Side-chain replacements in a nanobody against a Chelatococcus DNA transformation protein

The target is DNA transformation protein from Chelatococcus: MRDADDIAELFAPFRPVGIRRMFGGLGIYAEGKMFALAVDGEVYLKTDAAFAEALGHLGSRPFAYARKDGRVVTLSYWLLPDAAYDEPDMLADLSARALSIAGARP

The starting nanobody, numbered sequentially along its chain, is: EVQLVESGGGLVQAGGSLGLSCSASGLTATVKYTGWYRQAPGKQREFVARIYGDVLRFYADTVKGRFTISRDNAKNTVYLQMNSLKPEDTAVYYCSSKEFGSERYWGQGTLVTVSS

Here is the predicted structure of the unmutated complex.
Amino acid sequence: MRDADDIAELFAPFRPVGIRRMFGGLGIYAEGKMFALAVDGEVYLKTDAAFAEALGHLGSRPFAYARKDGRVVTLSYWLLPDAAYDEPDMLADLSARALSIAGARP
Amino acid sequence: EVQLVESGGGLVQAGGSLGLSCSASGLTATVKYTGWYRQAPGKQREFVARIYGDVLRFYADTVKGRFTISRDNAKNTVYLQMNSLKPEDTAVYYCSSKEFGSERYWGQGTLVTVSS
């Protein structure tokens, strides 16, 4: 995965972000809330059900991992569509939506 | 070659409604997004709304709750429904589309005038 400088550059069209090491990756923060994460070279955005469904229509998928017991756990973080990496307006739009969703959860 | 044609502009009283269309022809790749932008006299062009695919919609704060963007894939047409119009909404409205492969296209614009 890209380092913290690459992540900061990616999100520059949106706003300056905070980056913290997390188990297995990087947490990406704005306004004190984690709205995205980076794992294994992929960036994922915080979603609710409606945003996730819409992202699915754009070819996205949920972040998932296997537990020791073989169960697959999915998180409410969905893959940033490839198009957003080279389209600043799209990156900013999707990030703002993810941050709004992250801010709505207590 | 891609061409975008806006239609539906005109004169409307404050509080009224108006629907704009943006018809696309000559598309050679899948469209990343289509957006509506506007430019009032003496001002810079500003973002109004964008739609990704036919489901994911974003709006400028100044139009949220009053404007709705939508897409009809069968007609290659994107719409902007404008309700509760204000004199401040007076502008030339442009549609713009971007295809995969980094091509961005603009229409010629359609004038919307909102009178008091």
């Amino acid at each position: 995965m890209r380092d913290a400088d690459d992540i900061a550059e990616l999100f520059a069209p949106f706003r300056p972000v905070g980056i913290r090491r997390m188990f297995g990756g990087l947490g990406i923060y704005a306004e004190g809330k984690m709205f995205a994460l980076a794992v294994d070279g992929e960036v994922y955005l915080k979603t609710d059900a409606a945003f996730a469904e819409a992202l699915g229509h754009l070819g996205s998928r949920p972040f998932a991992y296997a537990r020791k017991d073989g169960r697959v756990v999915t998180l409410s973080y969905w893959l940033l569509p490839d198009a957003a990496y080279d389209e600043p307006d799209m990156l900013a739009d999707l990030s703002a939506r993810a941050l709004s969703i992250a801010g709505a959860r207590p | 070659e891609v061409q975008l044609v806006e239609s539906g502009g005109g004169l409307v009283q404050a509080g009224g409604s108006l629907g704009l269309s943006c018809s696309a022809s000559g598309l050679t790749a899948t469209v990343k997004y289509t957006g509506w932008y506007r430019q009032a006299p003496g001002k810079q062009r500003e973002f109004v709304a964008r739609i990704y695919g036919d489901v994911l919609r974003f709006y400028a704060d100044t139009v949220k709750g009053r404007f709705t963007i939508s897409r009809d894939n069968a007609k290659n047409t994107v719409y902007l429904q404008m309700n509760s119009l204000k004199p401040e909404d007076t502008a030339v409205y442009y549609c713009s589309s971007k295809e995969f492969g980094s091509e961005r296209y603009w229409g010629q614009g359609t004038l919307v005038t909102v009178s008091s």

All structures and binding outcomes described here are computed predictions, not measurements.

1. The nanobody replacement R50E, in CDR2, makes the modelled interaction much weaker. Arginine lies against target D89 and forms salt bridges with both D89 and D93, whereas the variant cannot be placed on the target with confidence. Glutamate would bring a negative charge to two carboxylates, so repulsion is the likely cause. The starting design remains the parent, the best design so far, on which each round builds.

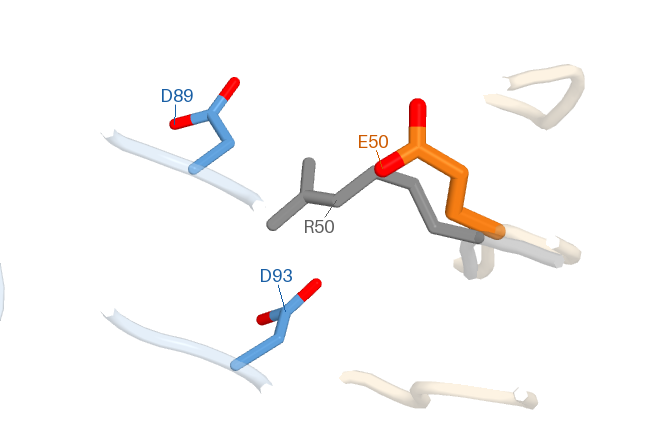
R50E overlaid on the parent's pose, with the old side chain in gray, the new one in orange, and target D89 and D93 in blue. Here and below, any dashes link polar atoms that lie close in one sampled model; the discussion ignores those that don't recur across predictions.

2. With V55Q in CDR2, the modelled interaction is essentially unchanged. Valine rests against target A54 and H57, and glutamine trades this packing for a hydrogen bond to H57. The two arrangements appear to be of similar value, and the parent keeps its valine.

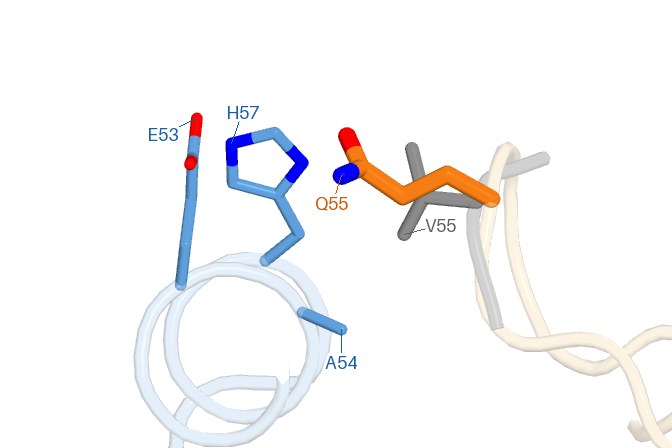
V55Q beside target E53, A54 and H57.

3. Y52P, also in CDR2, greatly weakens the modelled interaction. Tyrosine packs against target L58, M90 and D93 and hydrogen-bonds to D93. With proline, no reliable pose emerges. Proline lacks both the aromatic ring and the hydroxyl, and it restricts the backbone, so lost contacts and a distorted loop may both contribute.

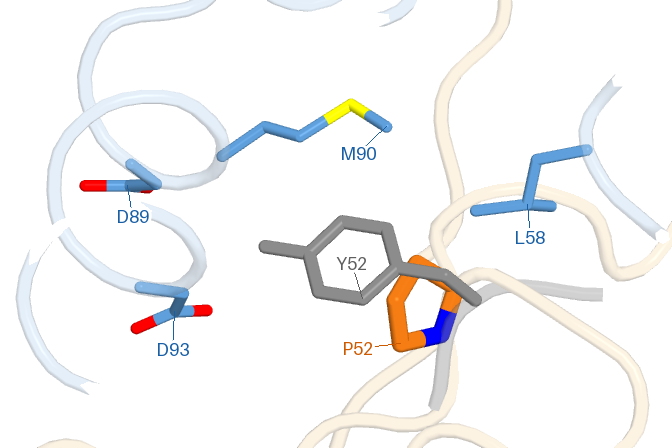
Y52P overlaid on the parent's pose, with target L58, D89, M90 and D93.

4. This round brings F58S to CDR2, and the modelled interaction becomes far weaker. The phenyl ring lies across D93, L94 and R97 on a target helix, while the serine variant has no dependable binding pose. A small polar side chain probably cannot cover the leucine and the hydrocarbon portions of its charged neighbours.

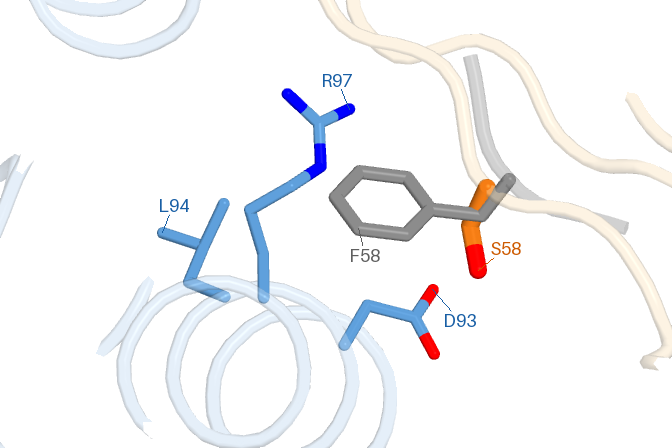
F58S with target D93, L94 and R97.

5. After K32V in CDR1, the modelled interaction gets stronger. Lysine's salt bridge to target D86 gives way to valine packing against target A83 and E87, while nanobody V55 loses its contact with target H57. Compact nonpolar packing seems to be worth more here than an ion pair on a flexible side chain. The variant becomes the parent.

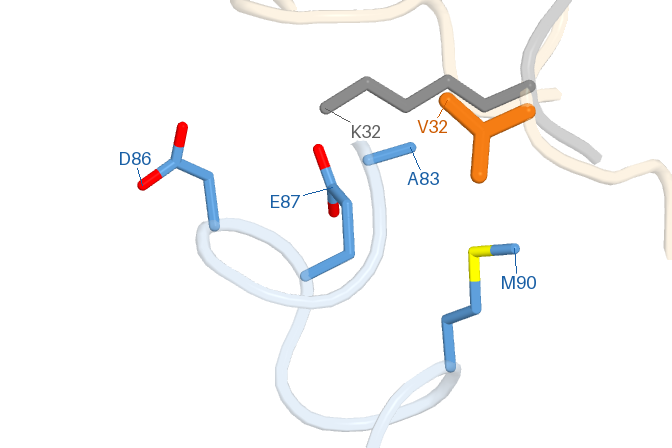
K32V among target A83, D86, E87 and M90.

6. F58V weakens the modelled interaction. Of the three target residues beneath the phenyl ring, valine retains only D93, losing L94 and R97. Nanobody Y33 gains packing with target D89, as does nanobody V55 with target H57, but the variant is still set aside. Taken with the serine result, this suggests that position 58 needs reach as well as hydrophobic character.

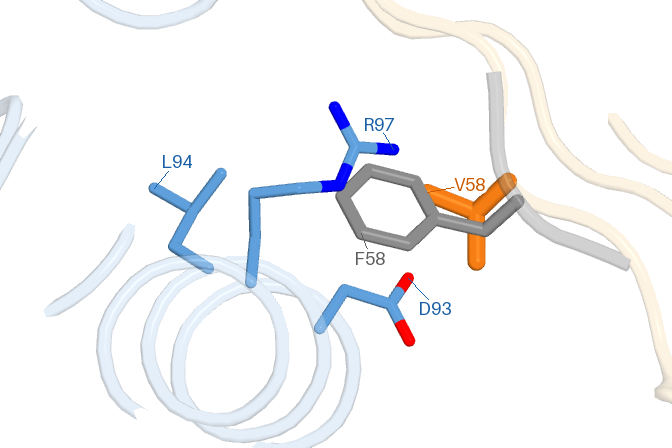
F58V with target D93, L94 and R97.

7. In CDR3, K98R gives a weaker modelled interaction. Both lysine and arginine lie against E87, in a target loop, and form a salt bridge with it, so the contacts do not explain the difference. Lysine stays, and preserving the charge is evidently not sufficient.

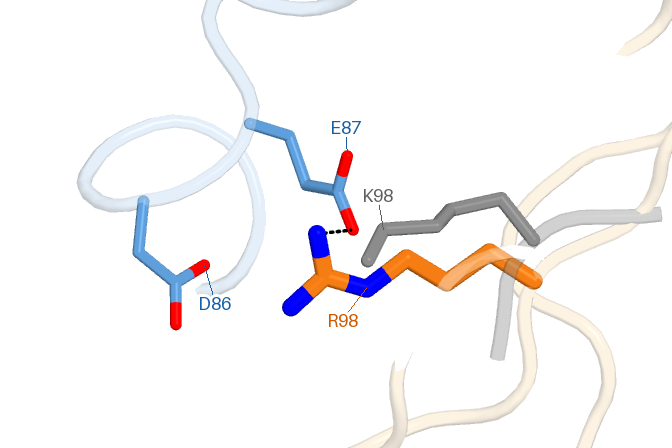
K98R beside target D86 and E87.

8. The CDR2 replacement L56V leaves the modelled interaction much weaker. Leucine contacts F51 and A54 on a target helix. Valine keeps A54 but touches L58 instead of F51, and a hydrogen bond between nanobody Y33 and target D89 also disappears. Valine is shorter and branches closer to the backbone, so it plausibly cannot reach the aromatic ring.

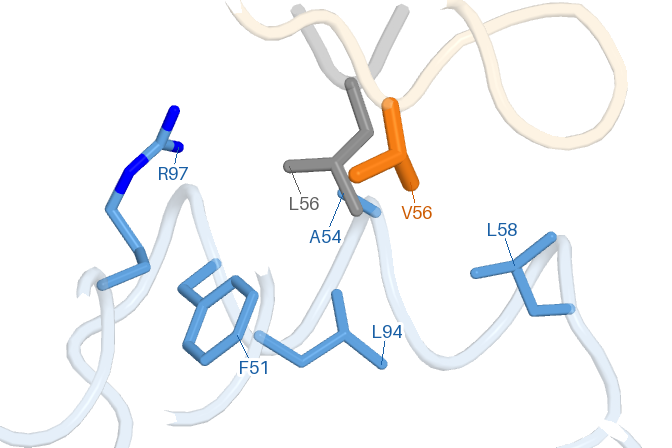
L56V among target F51, A54, L58, L94 and R97.

9. With V32R, the modelled interaction weakens sharply. Arginine keeps the contact with target A83 but loses valine's packing against E87, and it gains no salt bridge despite the nearby acids. Both lysine and arginine fare worse than valine, which suggests that this site prefers a compact nonpolar group to a long cation.

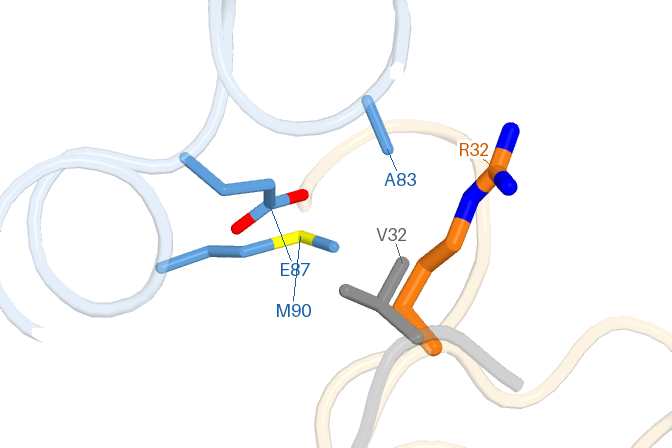
V32R with target A83, E87 and M90.

10. R104E, in CDR3, makes the modelled interaction weaker. Arginine forms a salt bridge with target D89, and glutamate instead puts a negative charge near that carboxylate. Attraction presumably turns into repulsion. The parent still carries K32V alone.

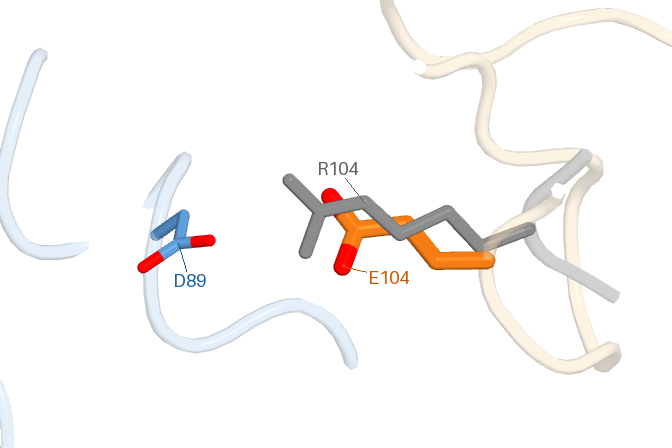
R104E beside target D89.

11. G53H in CDR2 leaves the modelled interaction about where it was. Glycine and histidine alike only graze target L58, so there seems to be room for a side chain but little for it to grip. Nanobody Y33 and V55 gain packing with target D89 and H57, respectively, with no clear benefit. The replacement is not kept.

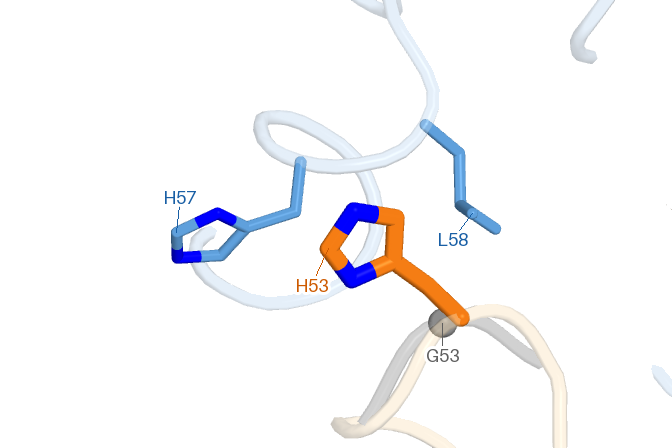
G53H near target H57 and L58.

12. Y33F, R50E and F100W enter together, one in each CDR, and the modelled interaction gets far weaker. In the parent, Y33 hydrogen-bonds to target D89, R50 lies against D89 and pairs with target D93, and F100 touches target A83. The variant yields no trustworthy pose. R50E was highly damaging alone in round 1 and may be sufficient here, leaving the effects of the other two unknown.

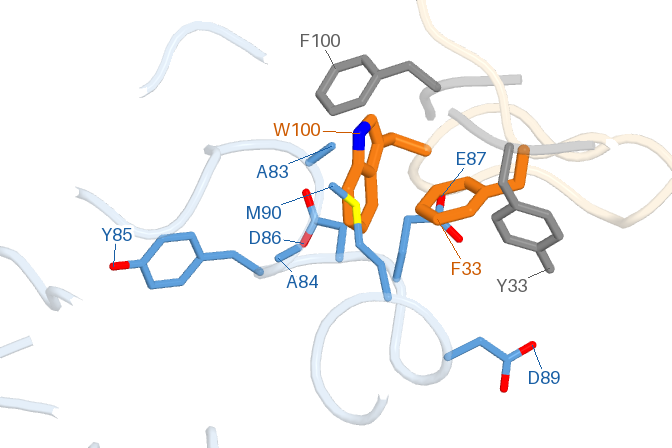
F100W and Y33F overlaid on the parent's pose, with target residues including A83, D86, E87 and D89.

13. T34L, in CDR1, strengthens the modelled interaction. Neither threonine nor leucine makes a persistent contact with the target. Elsewhere, nanobody Y33 gains packing with target D89 and nanobody F100 with target D86 and E87, while nanobody V32 loses target A83. The benefit is probably indirect, perhaps through a change in how the binding loops are supported. T34L joins K32V in the parent.

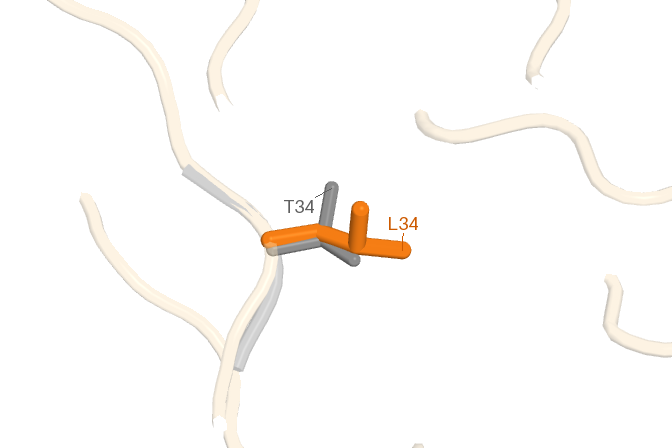
T34L in the nanobody, with no target residue close enough to be drawn.

14. This round combines D54P and V55D in CDR2 with F100L in CDR3, and the modelled interaction grows stronger. Proline rests against target H57, where the old aspartate had no stable contact. The new D55 hydrogen-bonds to that histidine, replacing valine's packing with target A54 and H57. Leucine keeps phenylalanine's contact with target A83 but gives up D86 and E87. Meanwhile, nanobody V32 gains target A83 and M90, and nanobody G101 loses a backbone hydrogen bond to target E87. No single replacement can be credited, and all three pass into the parent.

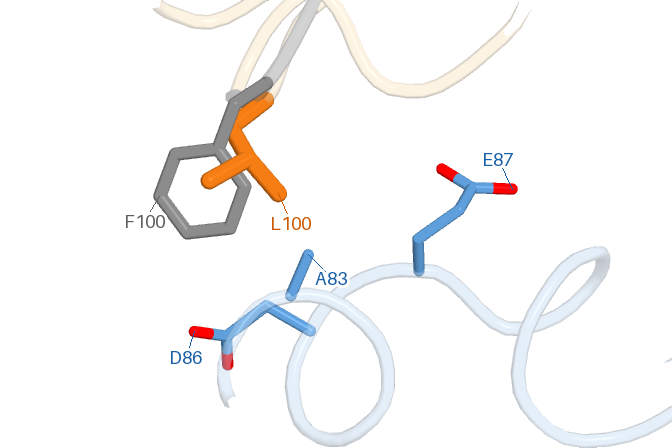
F100L with target A83, D86 and E87.

15. R104Q makes no appreciable difference to the modelled interaction. In this parent, arginine only brushes target D89, and glutamine has no lasting target contact. Read alongside round 10, this suggests that the positive charge is dispensable here, although a negative one near D89 is unwelcome. The parent retains arginine.

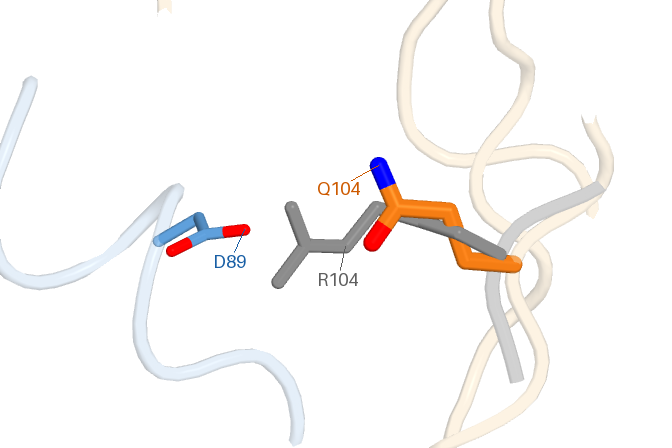
R104Q near target D89.

16. With V32I, Y33L and F58Y together, the modelled interaction becomes much weaker. Isoleucine keeps target A83 and E87 but loses M90. Leucine at position 33 loses both the hydrogen bond and the packing with target D89. Tyrosine at position 58 preserves the ring's contacts and adds a hydrogen bond to the backbone of target D93, while nanobody R50 gains a salt bridge to D89. The CDR1 losses may outweigh these gains, but the individual effects cannot be separated, and none of the replacements is kept.

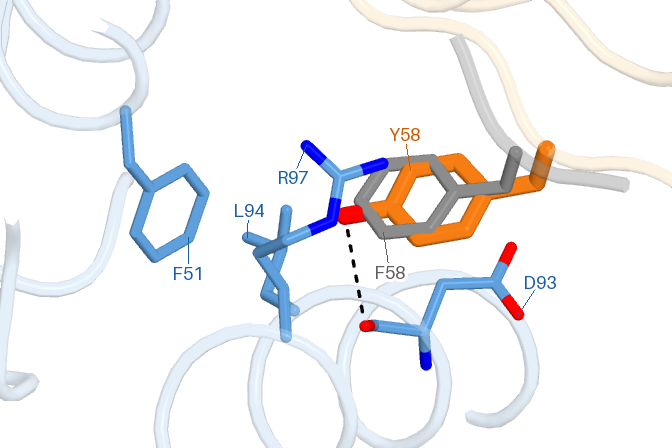
F58Y among target F51, D93, L94 and R97.

17. The CDR2 replacements R50K, D55N and F58E jointly make the modelled interaction far weaker. In the parent, R50 forms a salt bridge with target D93, D55 hydrogen-bonds to target H57, and F58 covers target D93, L94 and R97. The variant cannot be positioned reliably. Exchanging the ring for a carboxylate near D93 is a plausible cause, given the serine and valine results, though the other replacements may contribute.

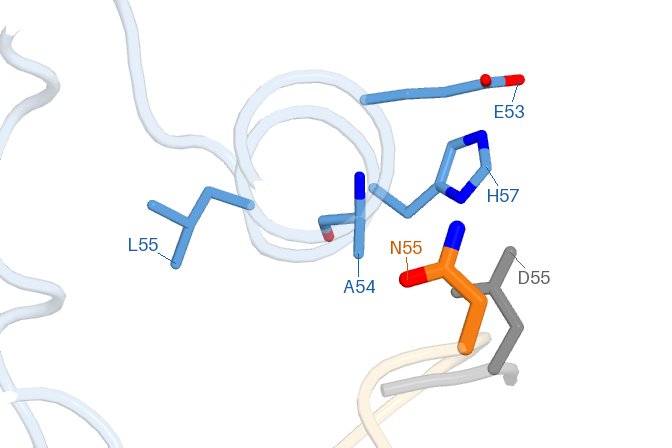
D55N overlaid on the parent's pose, with target E53, A54, L55 and H57.

18. After P54H, the modelled interaction holds about steady. Proline touches target H57, whereas the new histidine makes no consistent target contact. That packing therefore seems to contribute little by itself. The parent is unchanged.

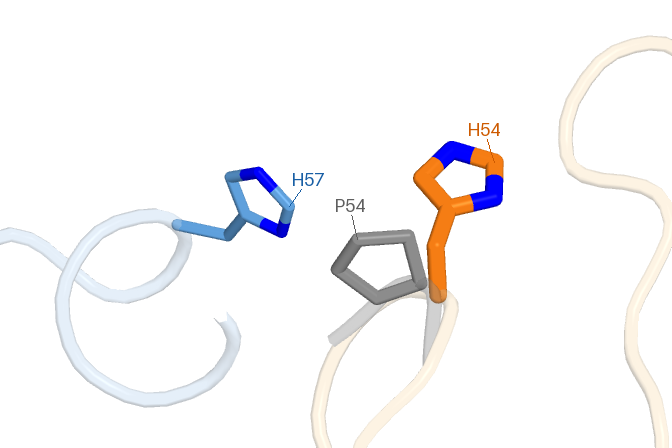
P54H near target H57.

The best design overall comes from round 14 and carries K32V, T34L, D54P, V55D and F100L. Its modelled interaction is much stronger than that of the starting nanobody, and its interface is predicted with confidence.

Its sequence is: EVQLVESGGGLVQAGGSLGLSCSASGLTATVVYLGWYRQAPGKQREFVARIYGPDLRFYADTVKGRFTISRDNAKNTVYLQMNSLKPEDTAVYYCSSKELGSERYWGQGTLVTVSS

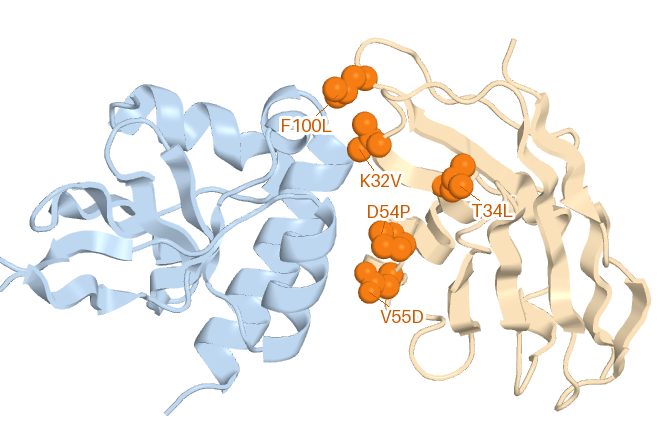
The whole final complex, with the target in pale blue, the nanobody in pale orange, and side chains that differ from the start as orange spheres.

The predictions favor a binder whose CDR2 meets the target's helices with both charge and hydrophobic bulk. They favor arginine at nanobody position 50, facing target D89 and D93, and tyrosine at 52, packing and hydrogen-bonding with target M90 and D93. Leucine at 56 reaches target F51, and phenylalanine at 58 spans target D93, L94 and R97.

Around this core, the predictions favor a compact valine at nanobody position 32, lysine rather than arginine at 98 against target E87, and leucine at 34 in an apparently supporting role. The best design also sets Y33 against target D89, D55 against target H57 and L100 against target A83, although their value is tested only in combinations. Nanobody positions 53, 54 and 55 tolerate some variation, and 104 accepts glutamine.

The changes to avoid, by these predictions, are acidic side chains at nanobody positions 50 and 104, long cations at 32, proline at 52, and smaller side chains at 56 and 58. Although much of this target surface is acidic, positive charge appears to help only where the side chain also fits.